The starting design was a 94-residue minibinder against a bacterial transcriptional regulator, an AbiEi antitoxin N-terminal domain-containing protein. All structures and binding outcomes here were computed, and none was measured in an experiment.

Target: MNFTASSILPENLGLISYEEKNYSVNISAPERAFLECLHLAPEKLDLVECYQVMEALTTLRPKLLQSLLEQCGSIKVTRLFLYMADKAGHDWYKHLDQSKFDIGKGSRTITQGGVYVPEFQIIVPVELVTL

Starting design: SKTALYNVLFALFYERLYQQIAELIEKFKVKNNKEVKKKAKQLLKSLKDDYIKLVKEFKKKGKTPKEFQKELDKILKELIKEFVEFLEELKKKQ

Modelled complex:
């Protein structure tokens, strides 16, 4: 089982060592792995299913998330993450200093024919909004 | 595919198991014990093996990430119980 570094995240942040027989393999920690999933959405992963996984992420580490999001090269991923984290209402979300994140300007259409979410300036599926 | 999302959940539960093992090793004061290190590695491998089986089952049945998470939680609890029992038996020999 191998997790590769994303082009939108720094190479050495948010990895965990996974020991095999005679060597170690780095895999993405949950924080990094989830951001990598959002990078694949909506084209390769369904946004509602991404949100269902976010609901399970009750114990993410705010300091690691802060570092990853400050260095994230994707406005889409950053906005989707903040939207889903706010919607899920996890305790760790409250510890993020969002003033340090690059959220770009203007609205972003994530899903054609979706619903506009003003707070995050994204257009996403109605099925996600109504959850 | 849903495999990427299941891998997020695996990473989450792998770190939970790792952290709980570390806490138990500290609590029982067995940090330098060779048998404890071997048992810990065995449990981490068992989680991976069980995860692989679970992914195959869930792809076949089309179940949700929330249902998948519940099964991982059951597996985690069983592995932690096994480690606690191992440590308690080890301390009886000392």
């Amino acid at each position: 089982m191998n997790f590769t570094a994303s082009s939108i995240l720094p190479e050495n942040l948010g990895l965990i060592s996974y020991e095999e027989k005679n060597y170690s393999v780095n895999i993405s920690a949950p924080e990094r792995a989830f951001l990598e999933c959002l990078h694949l959405a909506p084209e390769k992963l369904d946004l509602v299913e991404c949100y269902q996984v976010m609901e399970a992420l009750t114990t993410l580490r705010p300091k690691l998330l802060q570092s990853l999001l400050e260095q994230c090269g994707s406005i889409k991923v950053t906005r989707l993450f903040l939207y889903m984290a706010d919607k899920a209402g996890h305790d760790w979300y409250k510890h993020l200093d969002q003033s340090k994140f690059d959220i770009g300007k203007g609205s972003r259409t994530i899903t054609q024919g979706g619903v506009y979410v003003p707070e995050f300036q994204i257009i996403v599926p109605v099925e996600l909004v109504t959850l | 595919s849903k495999t990427a999302l299941y891998n997020v959940l695996f990473a989450l539960f792998y770190e939970r198991l790792y952290q709980q093992i570390a806490e138990l090793i500290e609590k029982f004061k067995v940090k330098n014990n060779k048998e404890v290190k071997k048992k810990a590695k065995q449990l981490l491998k068992s989680l991976k093996d069980d995860y692989i089986k679970l992914v195959k089952e869930f792809k076949k049945k089309g179940k949700t990430p929330k249902e998948f998470q519940k099964e991982l939680d059951k597996i985690l609890k069983e592995l932690i119980k096994e480690f606690v029992e191992f440590l308690e038996e080890l301390k009886k020999k000392q």

The binder's first helix laid L5, V8, L9, A11 and L12 over a largely hydrophobic target surface that included P30, F34, C37 and V53. Binder K2 and E15 formed salt bridges with target E49 and R61. The second helix reached target M1, Y18 and E20, and the third rested against target Q52, V53 and A56. Substitution positions below always refer to the binder.

## Round 1

Next to the starting design, the variant with F to L at position 10, E to D at 15 and K to A at 48 was predicted to bind worse. L10 lost target M1, and the shorter D15 kept the salt bridge to target R61 but left I16. A48 gave up the lysine's links to target Y18 and E20. Any of these losses could have mattered.

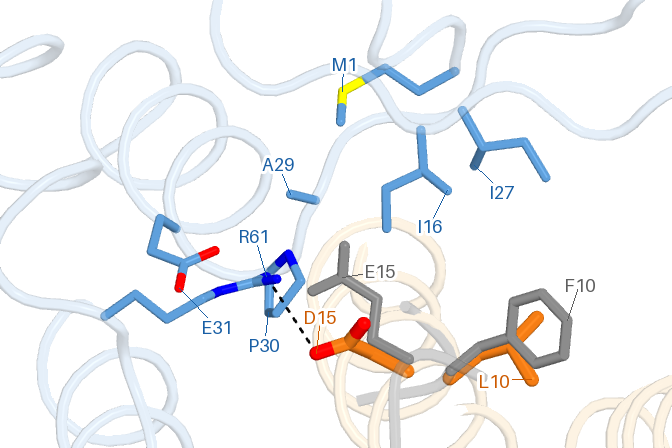
Substitutions at 10 and 15 near target M1, I16 and R61, with old side chains gray, new ones orange and target residues blue. These views use one predicted model apiece and draw its polar contacts as dashes; some don't hold up in repeat predictions, and the text doesn't count them.

## Round 2

Y to F at position 14 had essentially no effect on predicted binding. With the hydroxyl gone, the pose shifted and the ring left target Y18, as did binder K48. The binder's own Y18 moved against target Y18, perhaps compensating. The starting design remained the running best.

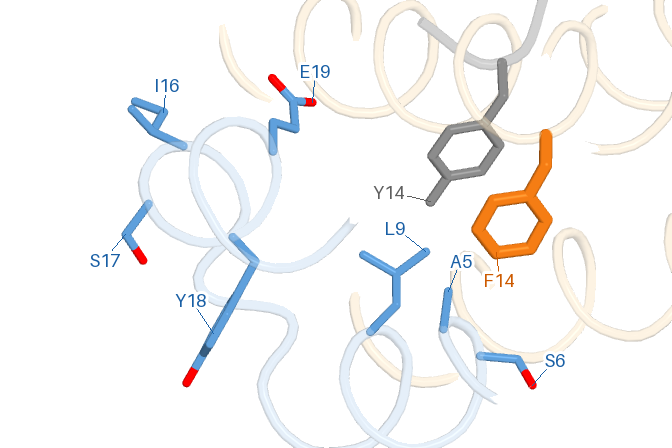
Y to F at 14, near target I16 and Y18.

## Round 3

With Y to H at position 14 and E to K at 15, predicted binding deteriorated versus the running best. H14 still touched target Y18. K15 hydrogen-bonded to the backbone of target T59, but put a positive charge beside R61 where a salt bridge had been. That repulsion was a plausible cause, though it was not tested alone.

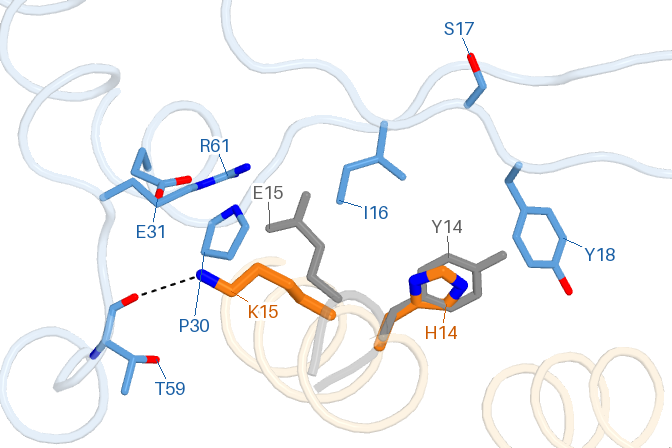
Substitutions at 14 and 15, near target Y18, T59 and R61.

## Round 4

Next to the running best, the variant with L to H at position 5 was predicted to bind far worse, and the binder could not be reliably placed. The leucine had nestled among target C37, L45, E49, C50 and V53. A polar, rigid ring probably suited this mostly greasy pocket poorly.

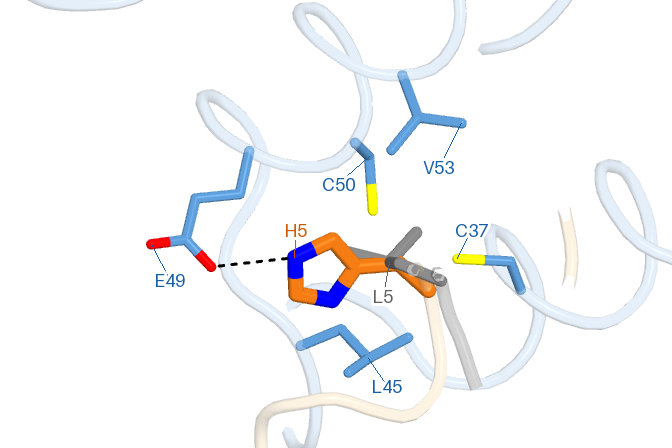
L to H at 5, among target C37, L45, C50 and V53.

## Round 5

L to V at position 5, A to G at 11 and L to I at 12 greatly weakened predicted binding, leaving the pose uncertain. Valine may have underfilled the pocket around target C37, while the other substitutions altered both side chains covering target P30. Glycine and beta-branched residues also favor helices less than the residues they replaced.

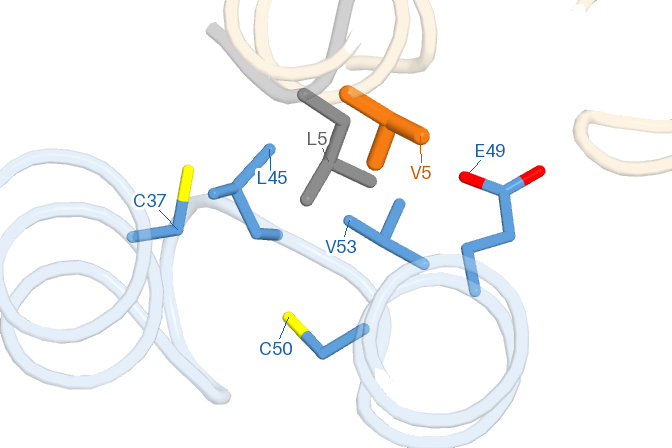
L to V at 5, among target C37, L45 and V53.

## Round 6

With Y to M at position 51, predicted binding held steady versus the running best, which stayed unchanged. The tyrosine's contact with target M1 disappeared, while binder F10 moved from target M1 to I27. The aromatic contact at 51 therefore appeared dispensable.

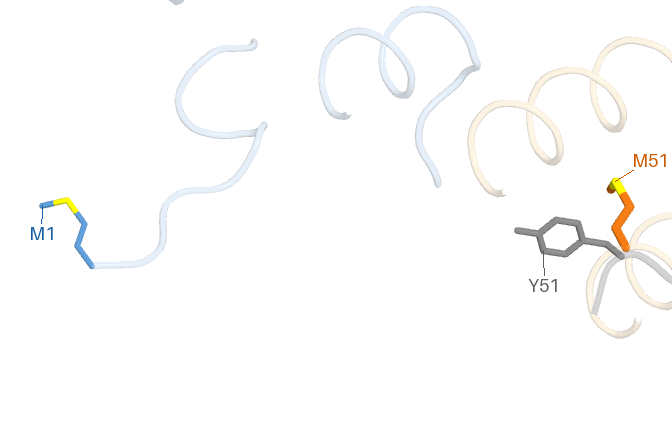
Y to M at 51, beside target M1.

## Round 7

Next to the running best, the variant with Y to V at position 14 and Y to L at 51 was predicted to bind far worse. The tyrosines had touched target Y18 and M1 respectively, and neither replacement kept a stable contact. Both contacts had been lost without harm in earlier rounds, so the cost may have come from the small valine or from removing both rings together.

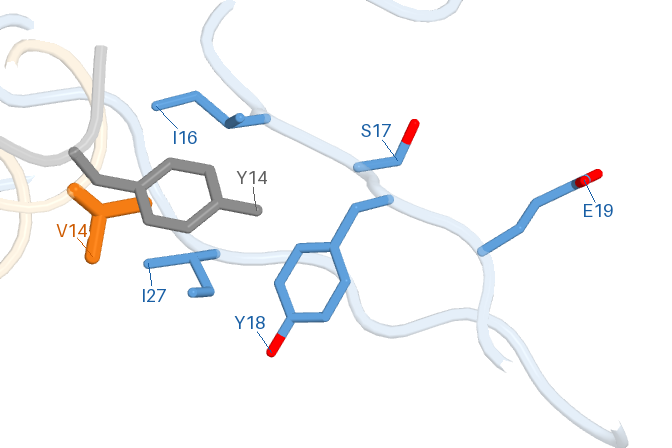
Y to V at 14, near target I16, Y18 and I27.

## Round 8

K to R at position 66 improved predicted binding, and this variant became the running best. The lysine had made no lasting contact, whereas the arginine lay against target Q52 and formed a salt bridge with E55. Its longer reach and broad charged tip probably helped secure the third helix.

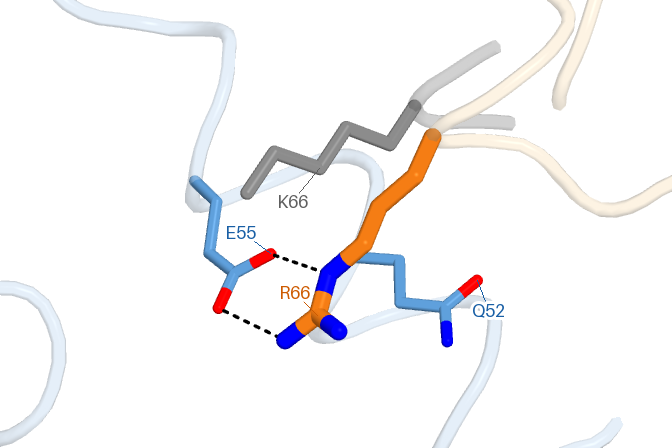
K to R at 66, beside target Q52 and E55.

## Round 9

With F to Y at position 10 and R to Y at 16, predicted binding deteriorated versus the running best. F10 had rested on target I27, but Y10 only grazed it and target Y18. Y16 lost the arginine's hydrogen bonds to target T58 and the backbone of A56. Either change could have loosened the first helix.

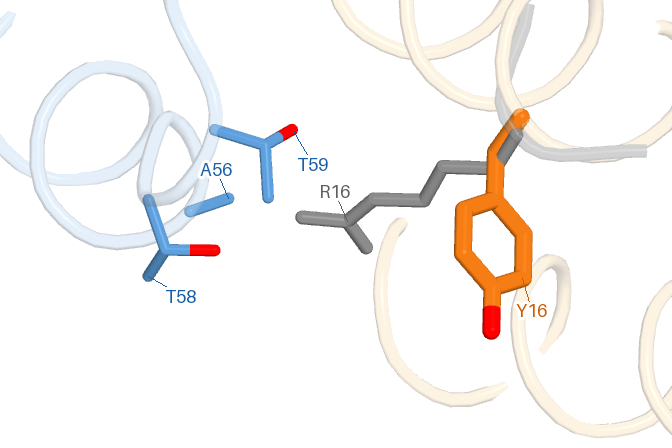
R to Y at 16, near target A56, T58 and T59.

## Round 10

Next to the running best, the variant with V to Y at position 8 and L to M at 9 was predicted to bind far worse. Y8 kept target F34 and V53 and reached C37, but lost A33 and L57, while M9 left V53. The pose shifted, drawing binder L5 off target L45 and E49. The tyrosine was probably too bulky for the valine's space.

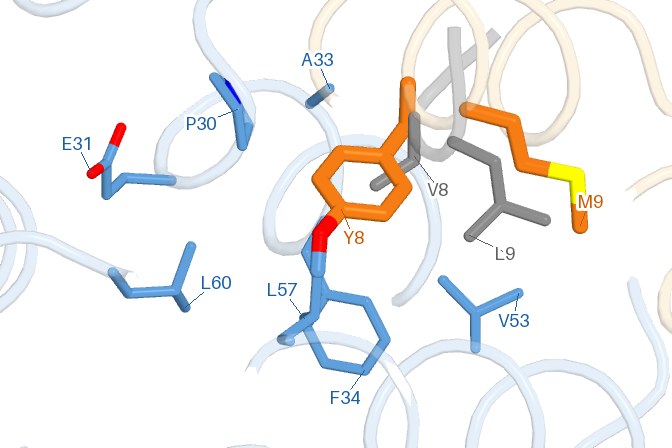
Substitutions at 8 and 9, near target A33, F34, V53 and L57.

## Round 11

E to H at position 15 weakened predicted binding. Histidine touched target R61 but lost both the salt bridge and the contact with target I16. This single substitution suggested that glutamate's charge and reach were worth having, even with the like-charged target E31 nearby.

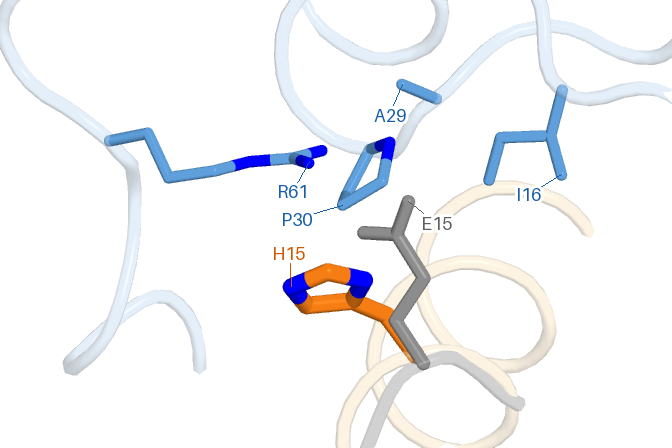
E to H at 15, near target I16 and R61.

## Round 12

With L to E at position 5, E to N at 15 and P to L at 65, predicted binding deteriorated sharply versus the running best, and no dependable pose emerged. E5 would have put an acid in the hydrophobic pocket, next to target E49. N15 lacked the charge to pair with target R61, and L65 replaced a proline that had fitted against target E49, Q52 and V53. The blame could not be divided.

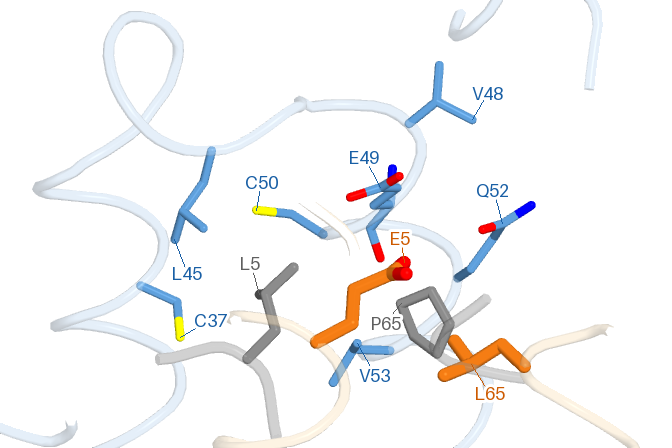
Substitutions at 5 and 65, near target C37, E49, Q52 and V53.

## Round 13

Next to the running best, the variant with V to A at position 8 and L to Y at 12 was predicted to bind about equally well, and was not kept. A8 held target A33 but lost F34, V53 and L57. Y12 retained the leucine's contacts with target P30 and L57, extended to A56 and L60, and hydrogen-bonded to T58 and T59. A gain at 12 may have offset a loss at 8.

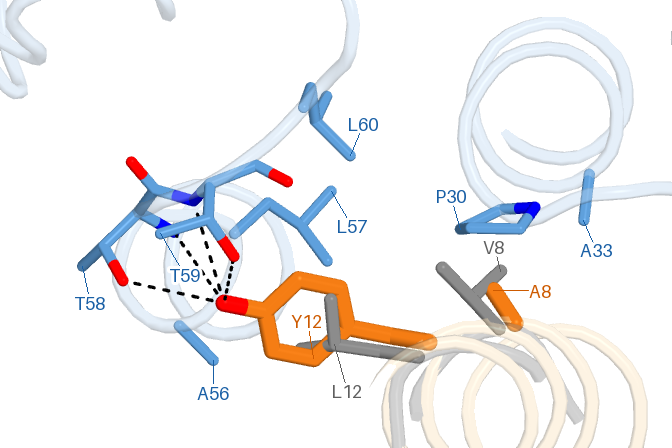
Substitutions at 8 and 12, near target P30, A33, T58 and T59.

## Round 14

V to M at position 8, P to Y at 65 and R to I at 66 greatly weakened predicted binding, and the binder's placement became unreliable. The larger residues at 8 and 65 may have crowded target V53, and isoleucine could not preserve the salt bridge to target E55.

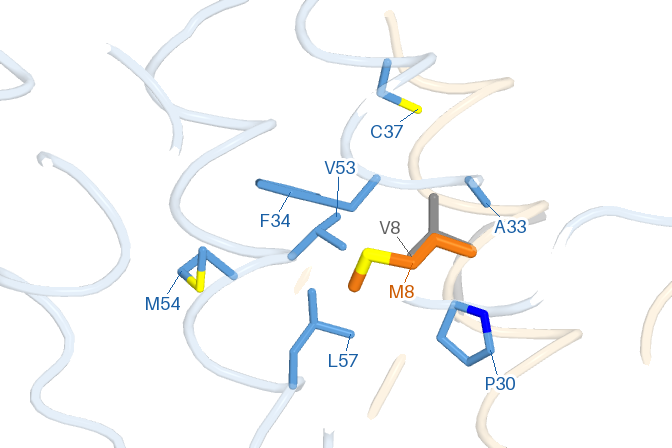
V to M at 8, overlaid on the earlier pose among target F34, V53 and L57.

## Round 15

With A to S at position 11, predicted binding held steady versus the running best, which stayed unchanged. Serine kept the alanine's contact with target P30 and added a hydrogen bond to the backbone of S28. That bond may only have repaid the cost of taking a hydroxyl out of water.

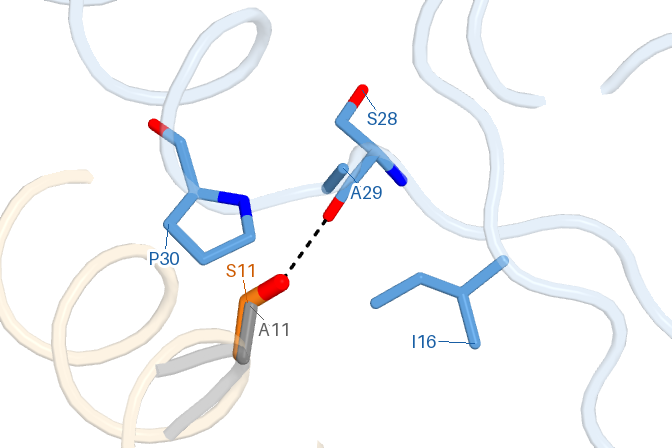
A to S at 11, beside target S28 and P30.

## Round 16

Next to the running best, the variant with A to S at position 11, Y to F at 14 and K to Q at 48 was predicted to bind better, and replaced it. S11 again bonded to the backbone of target S28, and F14 added target V25 to its contact with Y18. Q48 traded target Y18 and E20 for M1. The first two substitutions had each been neutral alone, so the gain probably came from Q48 or from the combination.

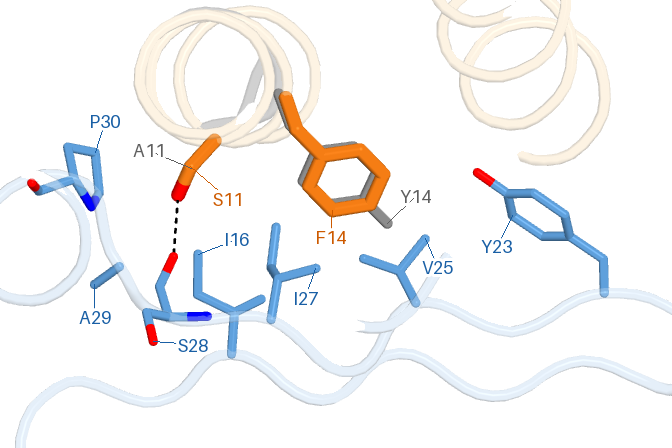
Substitutions at 11 and 14, near target V25, S28 and P30.

## Round 17

K to R at position 45 had essentially no effect on predicted binding and was not carried forward. Both long, basic side chains lay against target Y23, and the arginine found no additional partner.

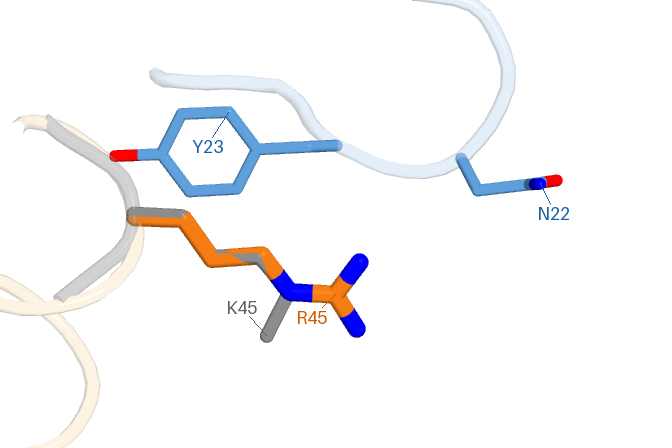
K to R at 45, beside target N22 and Y23.

## Round 18

With F to T at position 10, L to I at 12 and P to E at 65, predicted binding deteriorated sharply versus the running best, leaving no trustworthy pose. T10 removed the ring that had touched target M1 and I27, and I12 reshaped the side chain covering target P30 and L57. E65 would have brought a like charge near target E49. Each was a possible cause.

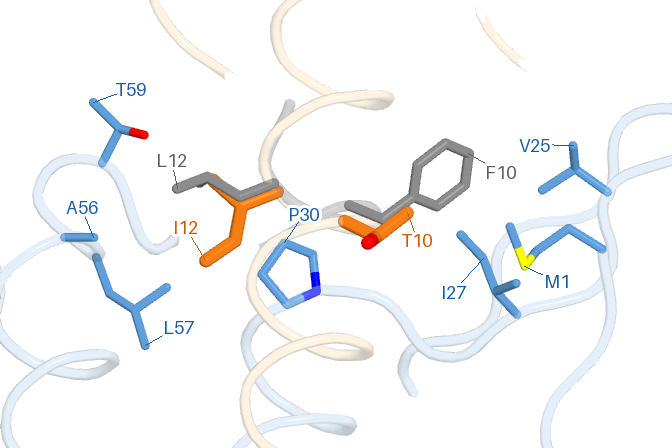
Substitutions at 10 and 12, overlaid on the earlier pose near target I27, P30 and L57.

## Round 19

Next to the running best, the variant with I to K at position 25 and F to M at 68 was predicted to bind better, and was kept. Neither position had a steady target contact before or after. Binder F14 gained target I16 and binder L9 left target V53, but these small changes did not clearly explain the result.

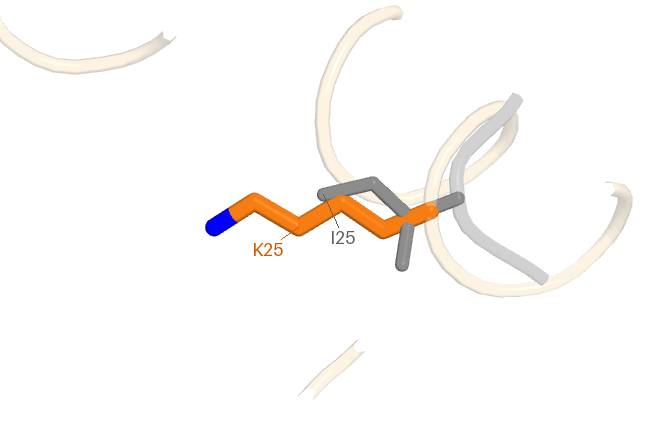
I to K at 25, with no target residue close enough to be drawn.

## The final design

The round 19 variant was the best overall, carrying S11, F14, K25, Q48, R66 and M68. It was predicted to bind far better than the starting design, and its interface was modelled with confidence.

Final design: SKTALYNVLFSLFFERLYQQIAELKEKFKVKNNKEVKKKAKQLLKSLQDDYIKLVKEFKKKGKTPREMQKELDKILKELIKEFVEFLEELKKKQ

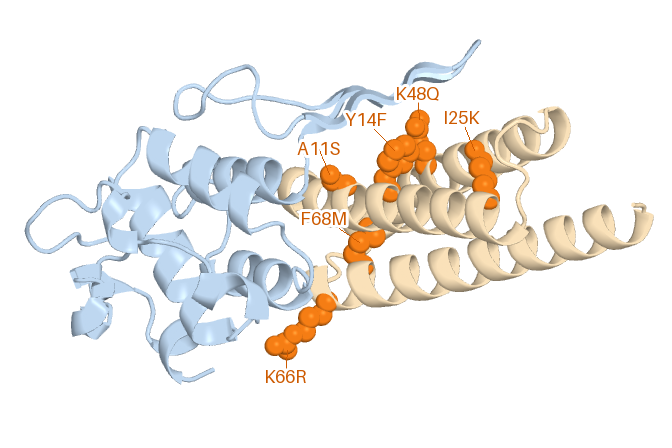
The final complex, with the target pale blue, the binder pale orange and the substituted side chains as orange spheres.

The predictions favored a hydrophobic first helix with closely fitted side chains: leucine at 5 in the pocket of target C37, L45, C50 and V53, and compact valine at 8 against target A33, F34 and L57. Over target P30, alanine or serine suited position 11, and leucine suited 12, where tyrosine was also tolerated alongside A8. Phenylalanine served at 10, by target M1 and I27, and at 14, by target I16, Y18 and V25.

Around this core, the predictions favored glutamate at 15 for target R61 and arginine at 66 for target E55. The best design also kept R16 by target T58 and P65 by target V53, and used Q48 by target M1 and Y23.

The clearest things to avoid were histidine at 5 and giving up the glutamate at 15. Other replacements at 5, larger residues at 8, isoleucine at 12, valine at 14 and replacements for F10 or P65 also accompanied weaker predicted binding, though only in combination with other substitutions.